Client: The target is Coenzyme PQQ synthesis D from Rhodospirillales: MTTPEPLTPGSLVGWHPEQVTAAVDGEVIVMGLIRGQYVGLDDIGSVLWTLLEQPRTVRQLCDDLGRRYQGDPATMSADVVAFLEDLRALDLIEVLDAAPLSDP

The starting nanobody, numbered sequentially along its chain, is: QVQLQESGGGLVQAGDSLRLSCAASGRTDSIDAMGWFRQAPGKEREFVAGIRWSDGSTHYADFVKGRFTISRDNVKNTVYLQMNSLKPEDTAVYYCAALAKYDKEGGKLSINYWGQGTQVTVSS

Here is the predicted structure of the unmutated complex.
Amino acid sequence: MTTPEPLTPGSLVGWHPEQVTAAVDGEVIVMGLIRGQYVGLDDIGSVLWTLLEQPRTVRQLCDDLGRRYQGDPATMSADVVAFLEDLRALDLIEVLDAAPLSDP
Amino acid sequence: QVQLQESGGGLVQAGDSLRLSCAASGRTDSIDAMGWFRQAPGKEREFVAGIRWSDGSTHYADFVKGRFTISRDNVKNTVYLQMNSLKPEDTAVYYCAALAKYDKEGGKLSINYWGQGTQVTVSS
Repeated sequence: MTTPEPLTPGSLVGWHPEQVTAAVDGEVIVMGLIRGQYVGLDDIGSVLWTLLEQPRTVRQLCDDLGRRYQGDPATMSADVVAFLEDLRALDLIEVLDAAPLSDP
Repeated sequence: QVQLQESGGGLVQAGDSLRLSCAASGRTDSIDAMGWFRQAPGKEREFVAGIRWSDGSTHYADFVKGRFTISRDNVKNTVYLQMNSLKPEDTAVYYCAALAKYDKEGGKLSINYWGQGTQVTVSS
């Protein structure tokens, strides 16, 4: 029974090393090598996936999306966190070691 | 996350029927739709049938022509594909798919989950 810490705006995330990515018909297909499960990402999900090729904080991801897309920043942040948590649960992304940007 | 488990494939003769099942488990509250795709050797994966979670509406590829019916179990997160009047051309790996949506405004933030596939072989 292990429950990882929830993602926070300061969490540094990046691609899990044991996944493969391909583009098929304008969709990004990702398969985690640990679980063998395929997922497809498009639109905003594919942009986020592409940004994660380099480690980013959750805040950096949300800021980048805010510059690209119209929407309520608070709602977008919650949606992005839920999306990233599901990718983490699939072992498609990992939380990397980084110094916190702010105190709790 | 969503986990999908297909079952029900097999080897049958032309004219026979099969029923495929796909059970979704895990974080299923974000599922907006579920459906079936298939891929024959040397061909691209193609849509077969889908069902929208919000209103239960169904959609079918033209090649189905009334031979297949998609349905769902309202209590369990399970969809079924009833396949009647099977033809050798229906031979393929059939994949269950689930669409999870995260953004409330446009459905532009989503994950498409895929099952492992179940083989359907129709001999002439």

Consultant: Every structure and binding outcome here is a prediction from modelled complexes, with nothing measured.

Client: I'm tempted to drop the binder swap L109W from the panel. Would that mean missing a better binder?

Consultant: No, drop this candidate; predicted binding declines. L109, in the binder's CDR3 loop, rests against the target's helical residues I44, D79, V80 and F83. Tryptophan is also hydrophobic, but here it yields no reliable pose, so contacts cannot explain the loss. The starting design remains the baseline.

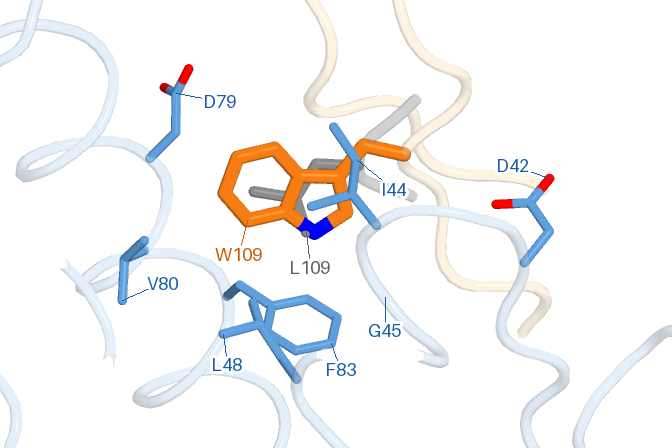
L109W near target I44, V80 and F83, with the old side chain gray, the new one orange and target residues blue. The close-ups each come from a single predicted structure, whose polar contacts are dashed; the text follows the consensus of the predictions, so the two can differ.

Client: Weaker or stronger: the binder with Y102S+K108Y+I111T?

Consultant: Weaker, by prediction, with no dependable placement. In CDR3, Y102 covers target A82 and F83 and hydrogen-bonds to D86, K108 makes a backbone bond with target I44, and I111 nestles among target V39, L41, F83 and L87. Small polar replacements at 102 and 111 may sacrifice hydrophobic contact, but no swap is isolated.

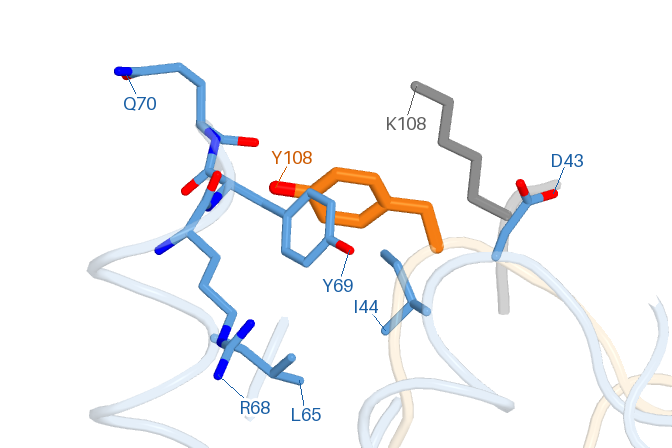
K108Y overlaid on the baseline pose, near target D43, I44 and Y69.

Client: Would I111V+Y113F help or hurt the interaction with the target?

Consultant: Hurt, the prediction says. Valine shortens I111 by a carbon, and phenylalanine removes the hydroxyl from CDR3's Y113, which lies against target V39 and L90. Both are conservative swaps, yet the complex becomes uncertain, and either could be responsible.

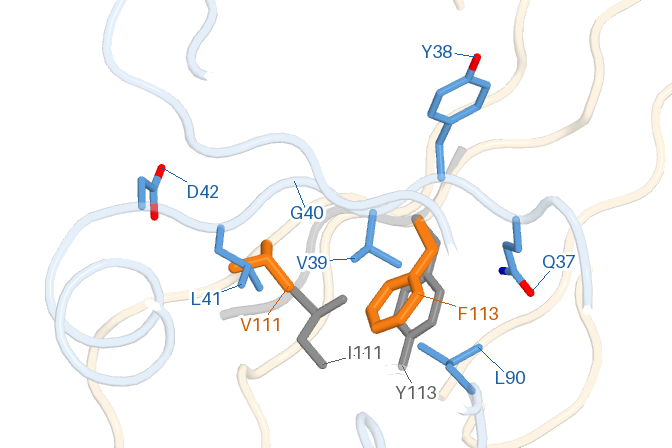
I111V+Y113F overlaid on the baseline pose, near target V39, L41 and L90.

Client: Does the S110M+Y113K variant still hold onto the target as well as before?

Consultant: No, it is predicted to hold less well, and its position is unresolved. CDR3's S110 only grazes target G40, L41, D42 and F83. Methionine adds bulk there, while lysine replaces the ring beside target V39 and L90 with a charged chain, perhaps a poor match for those nonpolar neighbours.

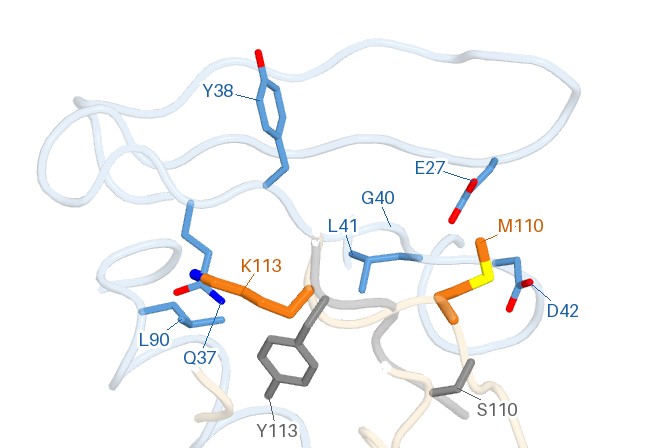
S110M+Y113K overlaid on the baseline pose, near target G40, D42 and L90.

Client: Is it true that D103N+L109I would leave binding unaffected?

Consultant: No, predicted binding drops. Asparagine neutralizes CDR3's D103, which skims target D79, while isoleucine moves the branch at 109 closer to the backbone. Removing an acid near another acid sounds favorable, but without a trustworthy pose the cause stays open.

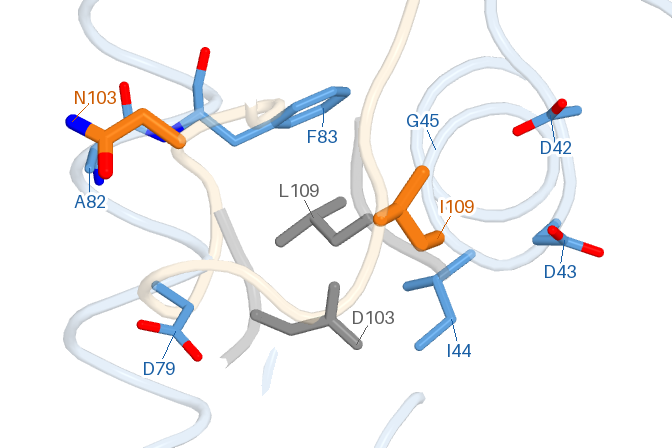
D103N+L109I overlaid on the baseline pose, near target I44, D79 and F83.

Client: Would dropping N112F+Y113L mean missing a better binder?

Consultant: No, computed binding declines, and no convincing complex emerges. CDR3's N112 hydrogen-bonds to target E27 and pairs its backbone with G40 on a target strand. Phenylalanine cannot make that side-chain bond, which may matter, though Y113 loses its ring at the same time.

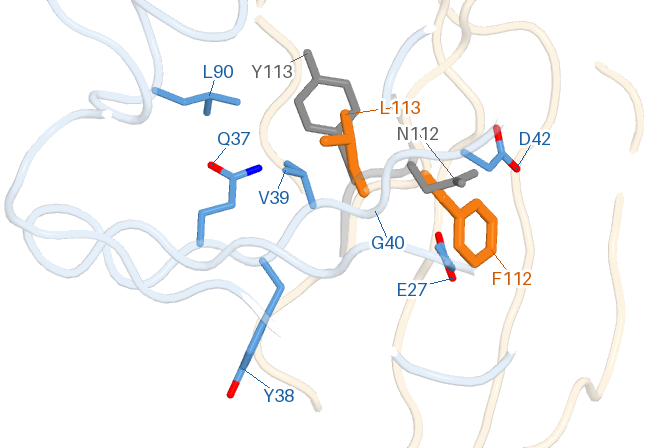
N112F+Y113L overlaid on the baseline pose, near target E27, G40 and L90.

Client: Weaker or stronger with L109R+N112Y+Y113F?

Consultant: Weaker in the prediction, again without a settled pose. Arginine brings charge to a site facing target I44, V80 and F83, where burial could be costly. The binder also loses the amide that bonds to target E27 and the hydroxyl at 113, so blame cannot be assigned.

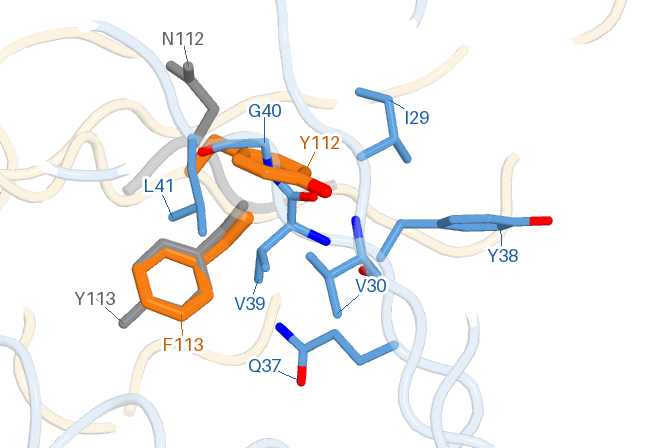
N112Y+Y113F overlaid on the baseline pose, near target Y38, V39 and G40.

Client: Would E105Y+N112R help or hurt?

Consultant: Help, by a large predicted margin, making this the baseline. R112 keeps the backbone bond and packing with target G40 and turns the hydrogen bond to target E27 into a salt bridge. CDR3's E105 had no lasting contact, and Y105 only brushes target T75, while binder K108 stops packing against target D43. The new charge pair is a plausible explanation, but removing an acid near this acidic surface could also contribute.

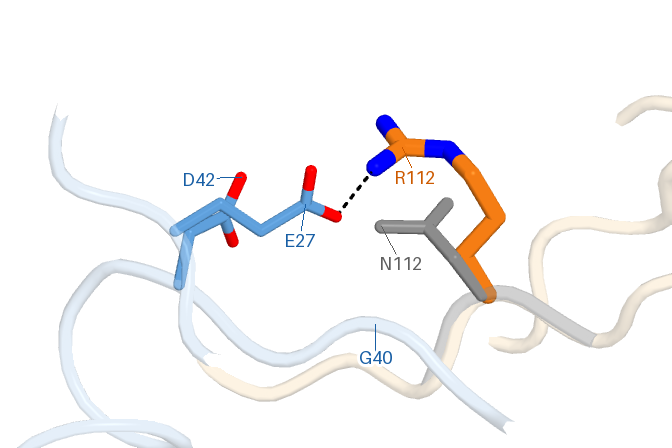
N112R with target E27, G40 and D42.

Client: Does the Y102V variant hold on as well as that baseline?

Consultant: No, it is predicted to hold far less well, with no credible pose. Tyrosine lays its ring over target A82, F83 and D86 and hydrogen-bonds to that aspartate. Valine has neither the reach nor the hydroxyl, and this lone swap suggests that at least one is important.

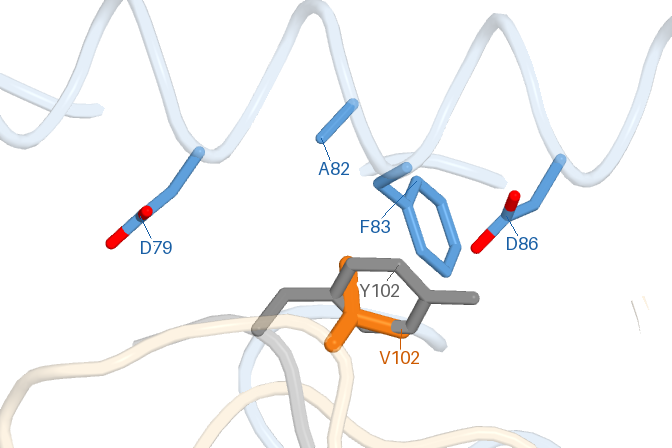
Y102V near target A82, F83 and D86.

Client: Is it true that S110T+R112S would leave binding unaffected?

Consultant: No, predicted binding falls sharply. The salt bridge to target E27 disappears. Residue 112 now bonds to the backbone of target Y38, and T110 takes over the pairing with target G40. The loop seems to have slipped along the strand, and its new hydrogen bonds apparently do not compensate.

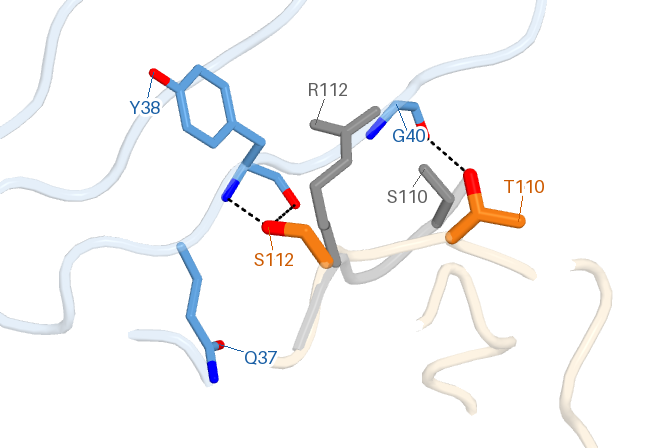
S110T+R112S near target Q37, Y38 and G40, with the old binder overlaid on the new pose.

Client: I'm inclined to drop Y102L+Y113R. Would I miss a better binder?

Consultant: No, expected binding declines steeply, and the binder cannot be placed reliably. Leucine cannot hydrogen-bond to target D86, and arginine puts a charge where Y113 meets target V39 and L90. Either change could hurt.

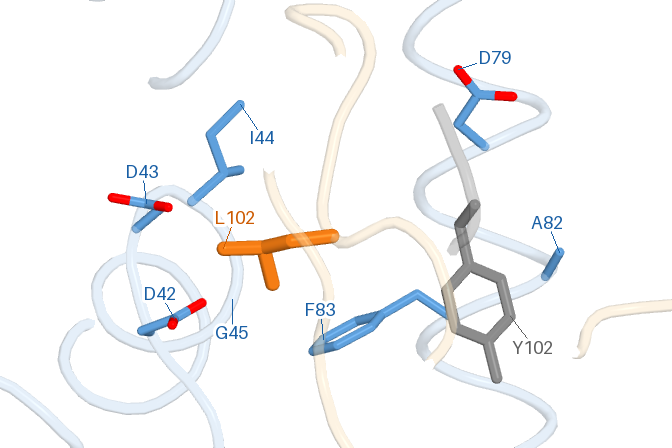
Y102L overlaid on the baseline pose, near target D79, A82 and F83.

Client: Weaker or stronger with D32Y+K101R+D103S?

Consultant: Weaker, as modelled. Position 32 in CDR1 and position 101 in CDR3 make no persistent target contact before or after, and S103 skims target D79 just as the aspartate did. Binder L109 does lose contact with target V80, hinting at an indirect effect on the loop, but the swapped residues' own contacts explain little.

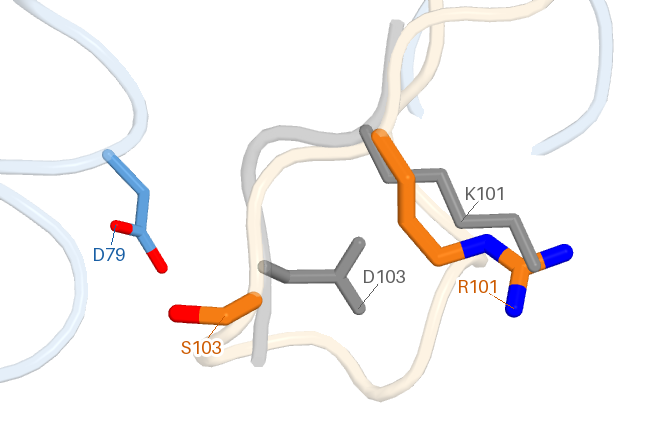
K101R+D103S with target D79.

Client: Would K104E+G106D+L109W help or hurt?

Consultant: Help, according to the prediction, and all three swaps enter the baseline. W109 keeps leucine's contacts and also reaches target L48 and L65, apparently filling more of the hydrophobic pocket. CDR3's G106 had no steady partner, whereas D106 rests against target Y69 and Q70 and hydrogen-bonds to the Q70 backbone. Nearby, E104 gives up lysine's faint contact with target D79.

Elsewhere, binder Y105 gains packing against target I44 and G71, and binder D103 sits close to the like-charged target D79. Some packing is lost: binder Y102 with target D86, binder K108 with target I44, and binder I111 with target L87. Since L109W alone hurt the starting design, its value probably depends on the surrounding loop.

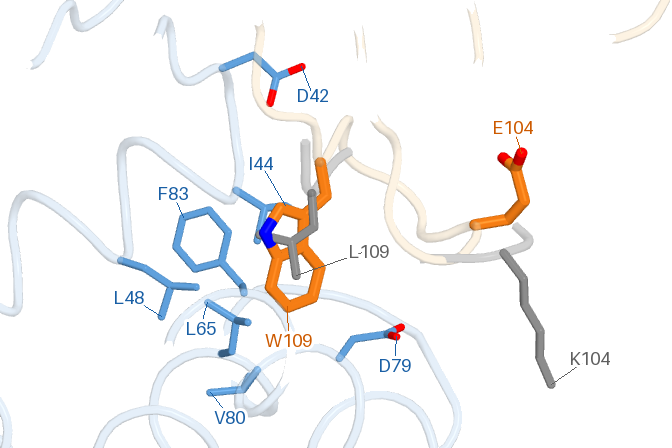
K104E+L109W near target L48, L65, D79 and F83.

Client: Does the D103G variant still hold on as well?

Consultant: Yes, and even better by prediction, so it becomes the baseline. D103 pressed against target D79, acid against acid, whereas glycine makes only glancing contact. Relief of repulsion is the likely reason, perhaps with added flexibility. Asparagine and serine also removed this charge without a gain, but they came with other swaps, in loops where 103 only skimmed the target.

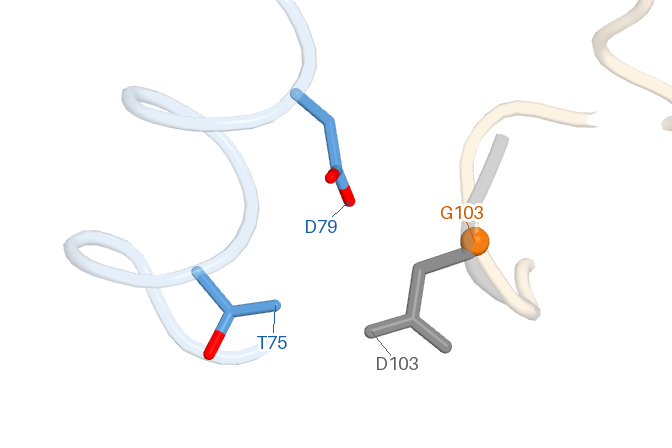
D103G with target T75 and D79.

Client: Is it true that W109H would leave binding unaffected?

Consultant: No, computed binding drops heavily and the pose becomes unreliable. W109 spans target I44, L48, L65, D79, V80 and F83. Histidine is aromatic but smaller and more polar, so it probably suits this largely hydrophobic pocket poorly.

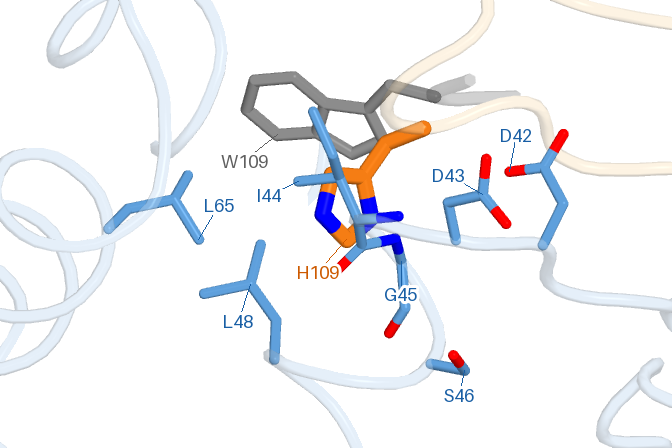
W109H overlaid on the baseline pose, near target I44, L48 and L65.

Client: Would dropping R112F mean missing a better binder?

Consultant: No, drop it; predicted binding declines. Phenylalanine preserves the backbone bond and packing with target G40, and binder K108 gains a backbone bond to target D43, but the salt bridge to target E27 is gone. This single swap is the clearest evidence that the charge pair matters.

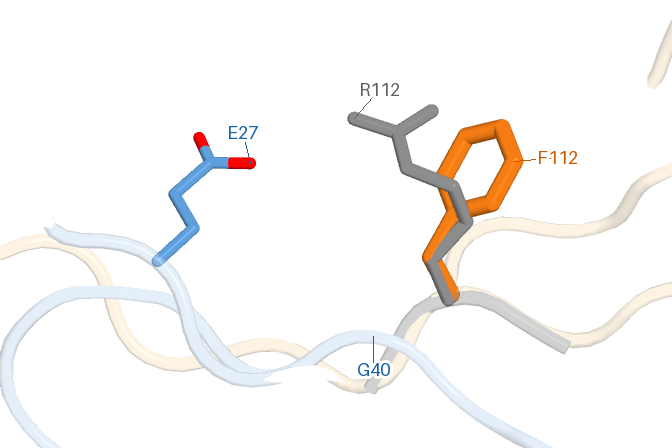
R112F with target E27 and G40.

Client: Weaker or stronger with Y102M+G107M?

Consultant: Weaker in the model, and the pose shifts. M102 retains just a light touch on target D86. CDR3's G107 only grazed target D43, I44 and Y69, whereas M107 settles against target I44, D79, V80 and F83, the surface W109 uses in the baseline, and its backbone bonds to D79.

Binder E104 gains a backbone bond to target D79, and binder Y105 meets target T75 and A78. However, binder Q1 loses its bond to target D86, binder R27 its packing there, and binder R45 its bond to target Y38. The new contacts evidently fail to offset those losses.

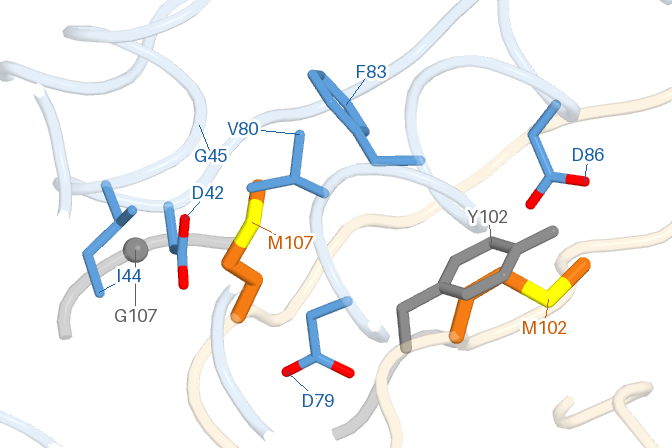
Y102M+G107M near target I44, F83 and D86, with the old binder overlaid on the new pose.

Client: Would Y102W+D106L help or hurt?

Consultant: Hurt badly, by prediction, leaving no well-defined complex. Tryptophan changes the ring's shape and removes the hydroxyl facing target D86, while leucine cannot reproduce D106's side-chain bond to the target Q70 backbone. Their effects cannot be separated.

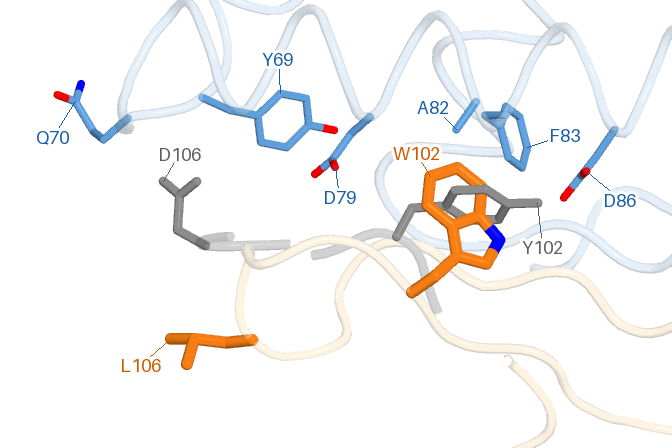
Y102W+D106L near target Y69, Q70, F83 and D86.

Client: Does Y102R+Y105L+R112Y hold on as well as the baseline?

Consultant: No, its predicted hold is far weaker, with no reliable placement. Y105 by now lies against target I44, G71, M76 and D79 and hydrogen-bonds to D79, a bond leucine cannot make. The candidate also gives up Y102's ring and the salt bridge to target E27, so several losses probably combine.

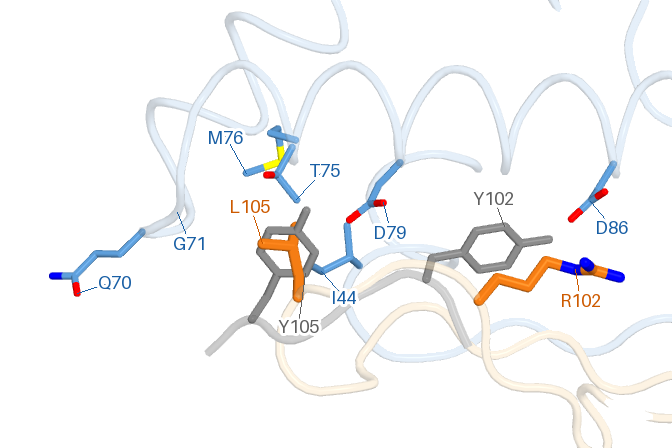
Y102R+Y105L near target I44, M76, D79 and D86.

Client: Which design comes out best overall?

Consultant: The one carrying D103G+K104E+E105Y+G106D+L109W+N112R. It is predicted to bind far better than the start, although its modelled interface is only moderately confident.

Its sequence is: QVQLQESGGGLVQAGDSLRLSCAASGRTDSIDAMGWFRQAPGKEREFVAGIRWSDGSTHYADFVKGRFTISRDNVKNTVYLQMNSLKPEDTAVYYCAALAKYGEYDGKWSIRYWGQGTQVTVSS

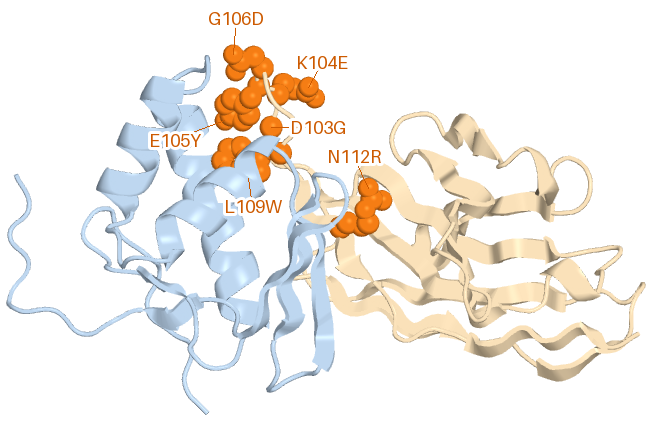
The whole final complex, with the target pale blue, the binder pale orange and side chains that differ from the start as orange spheres.

Client: What does this target want from a binder?

Consultant: The predictions favor a CDR3 that combines hydrophobic packing with well-placed polar partners. Single swaps give the firmest support to tyrosine at 102 against target F83 and D86, arginine at 112 beside target E27, and glycine at 103 near target D79. They also favor tryptophan at 109, in the pocket lined by target I44, L48, L65, V80 and F83, though only in the remodelled loop.

Less directly, they favor Y105 bonding to target D79, D106 bonding to the target Q70 backbone, and nonpolar contact from I111 and Y113 around target V39. Binder S110 bonds to target D42. Outside CDR3, binder Q1 and R27 hold target D86, while framework R45 and W114 meet target Y38.

They argue against replacing Y102, putting a smaller polar ring at 109, removing the positive charge at 112, or pressing an acid against target D79. New contacts that come with a displaced loop are also unpromising.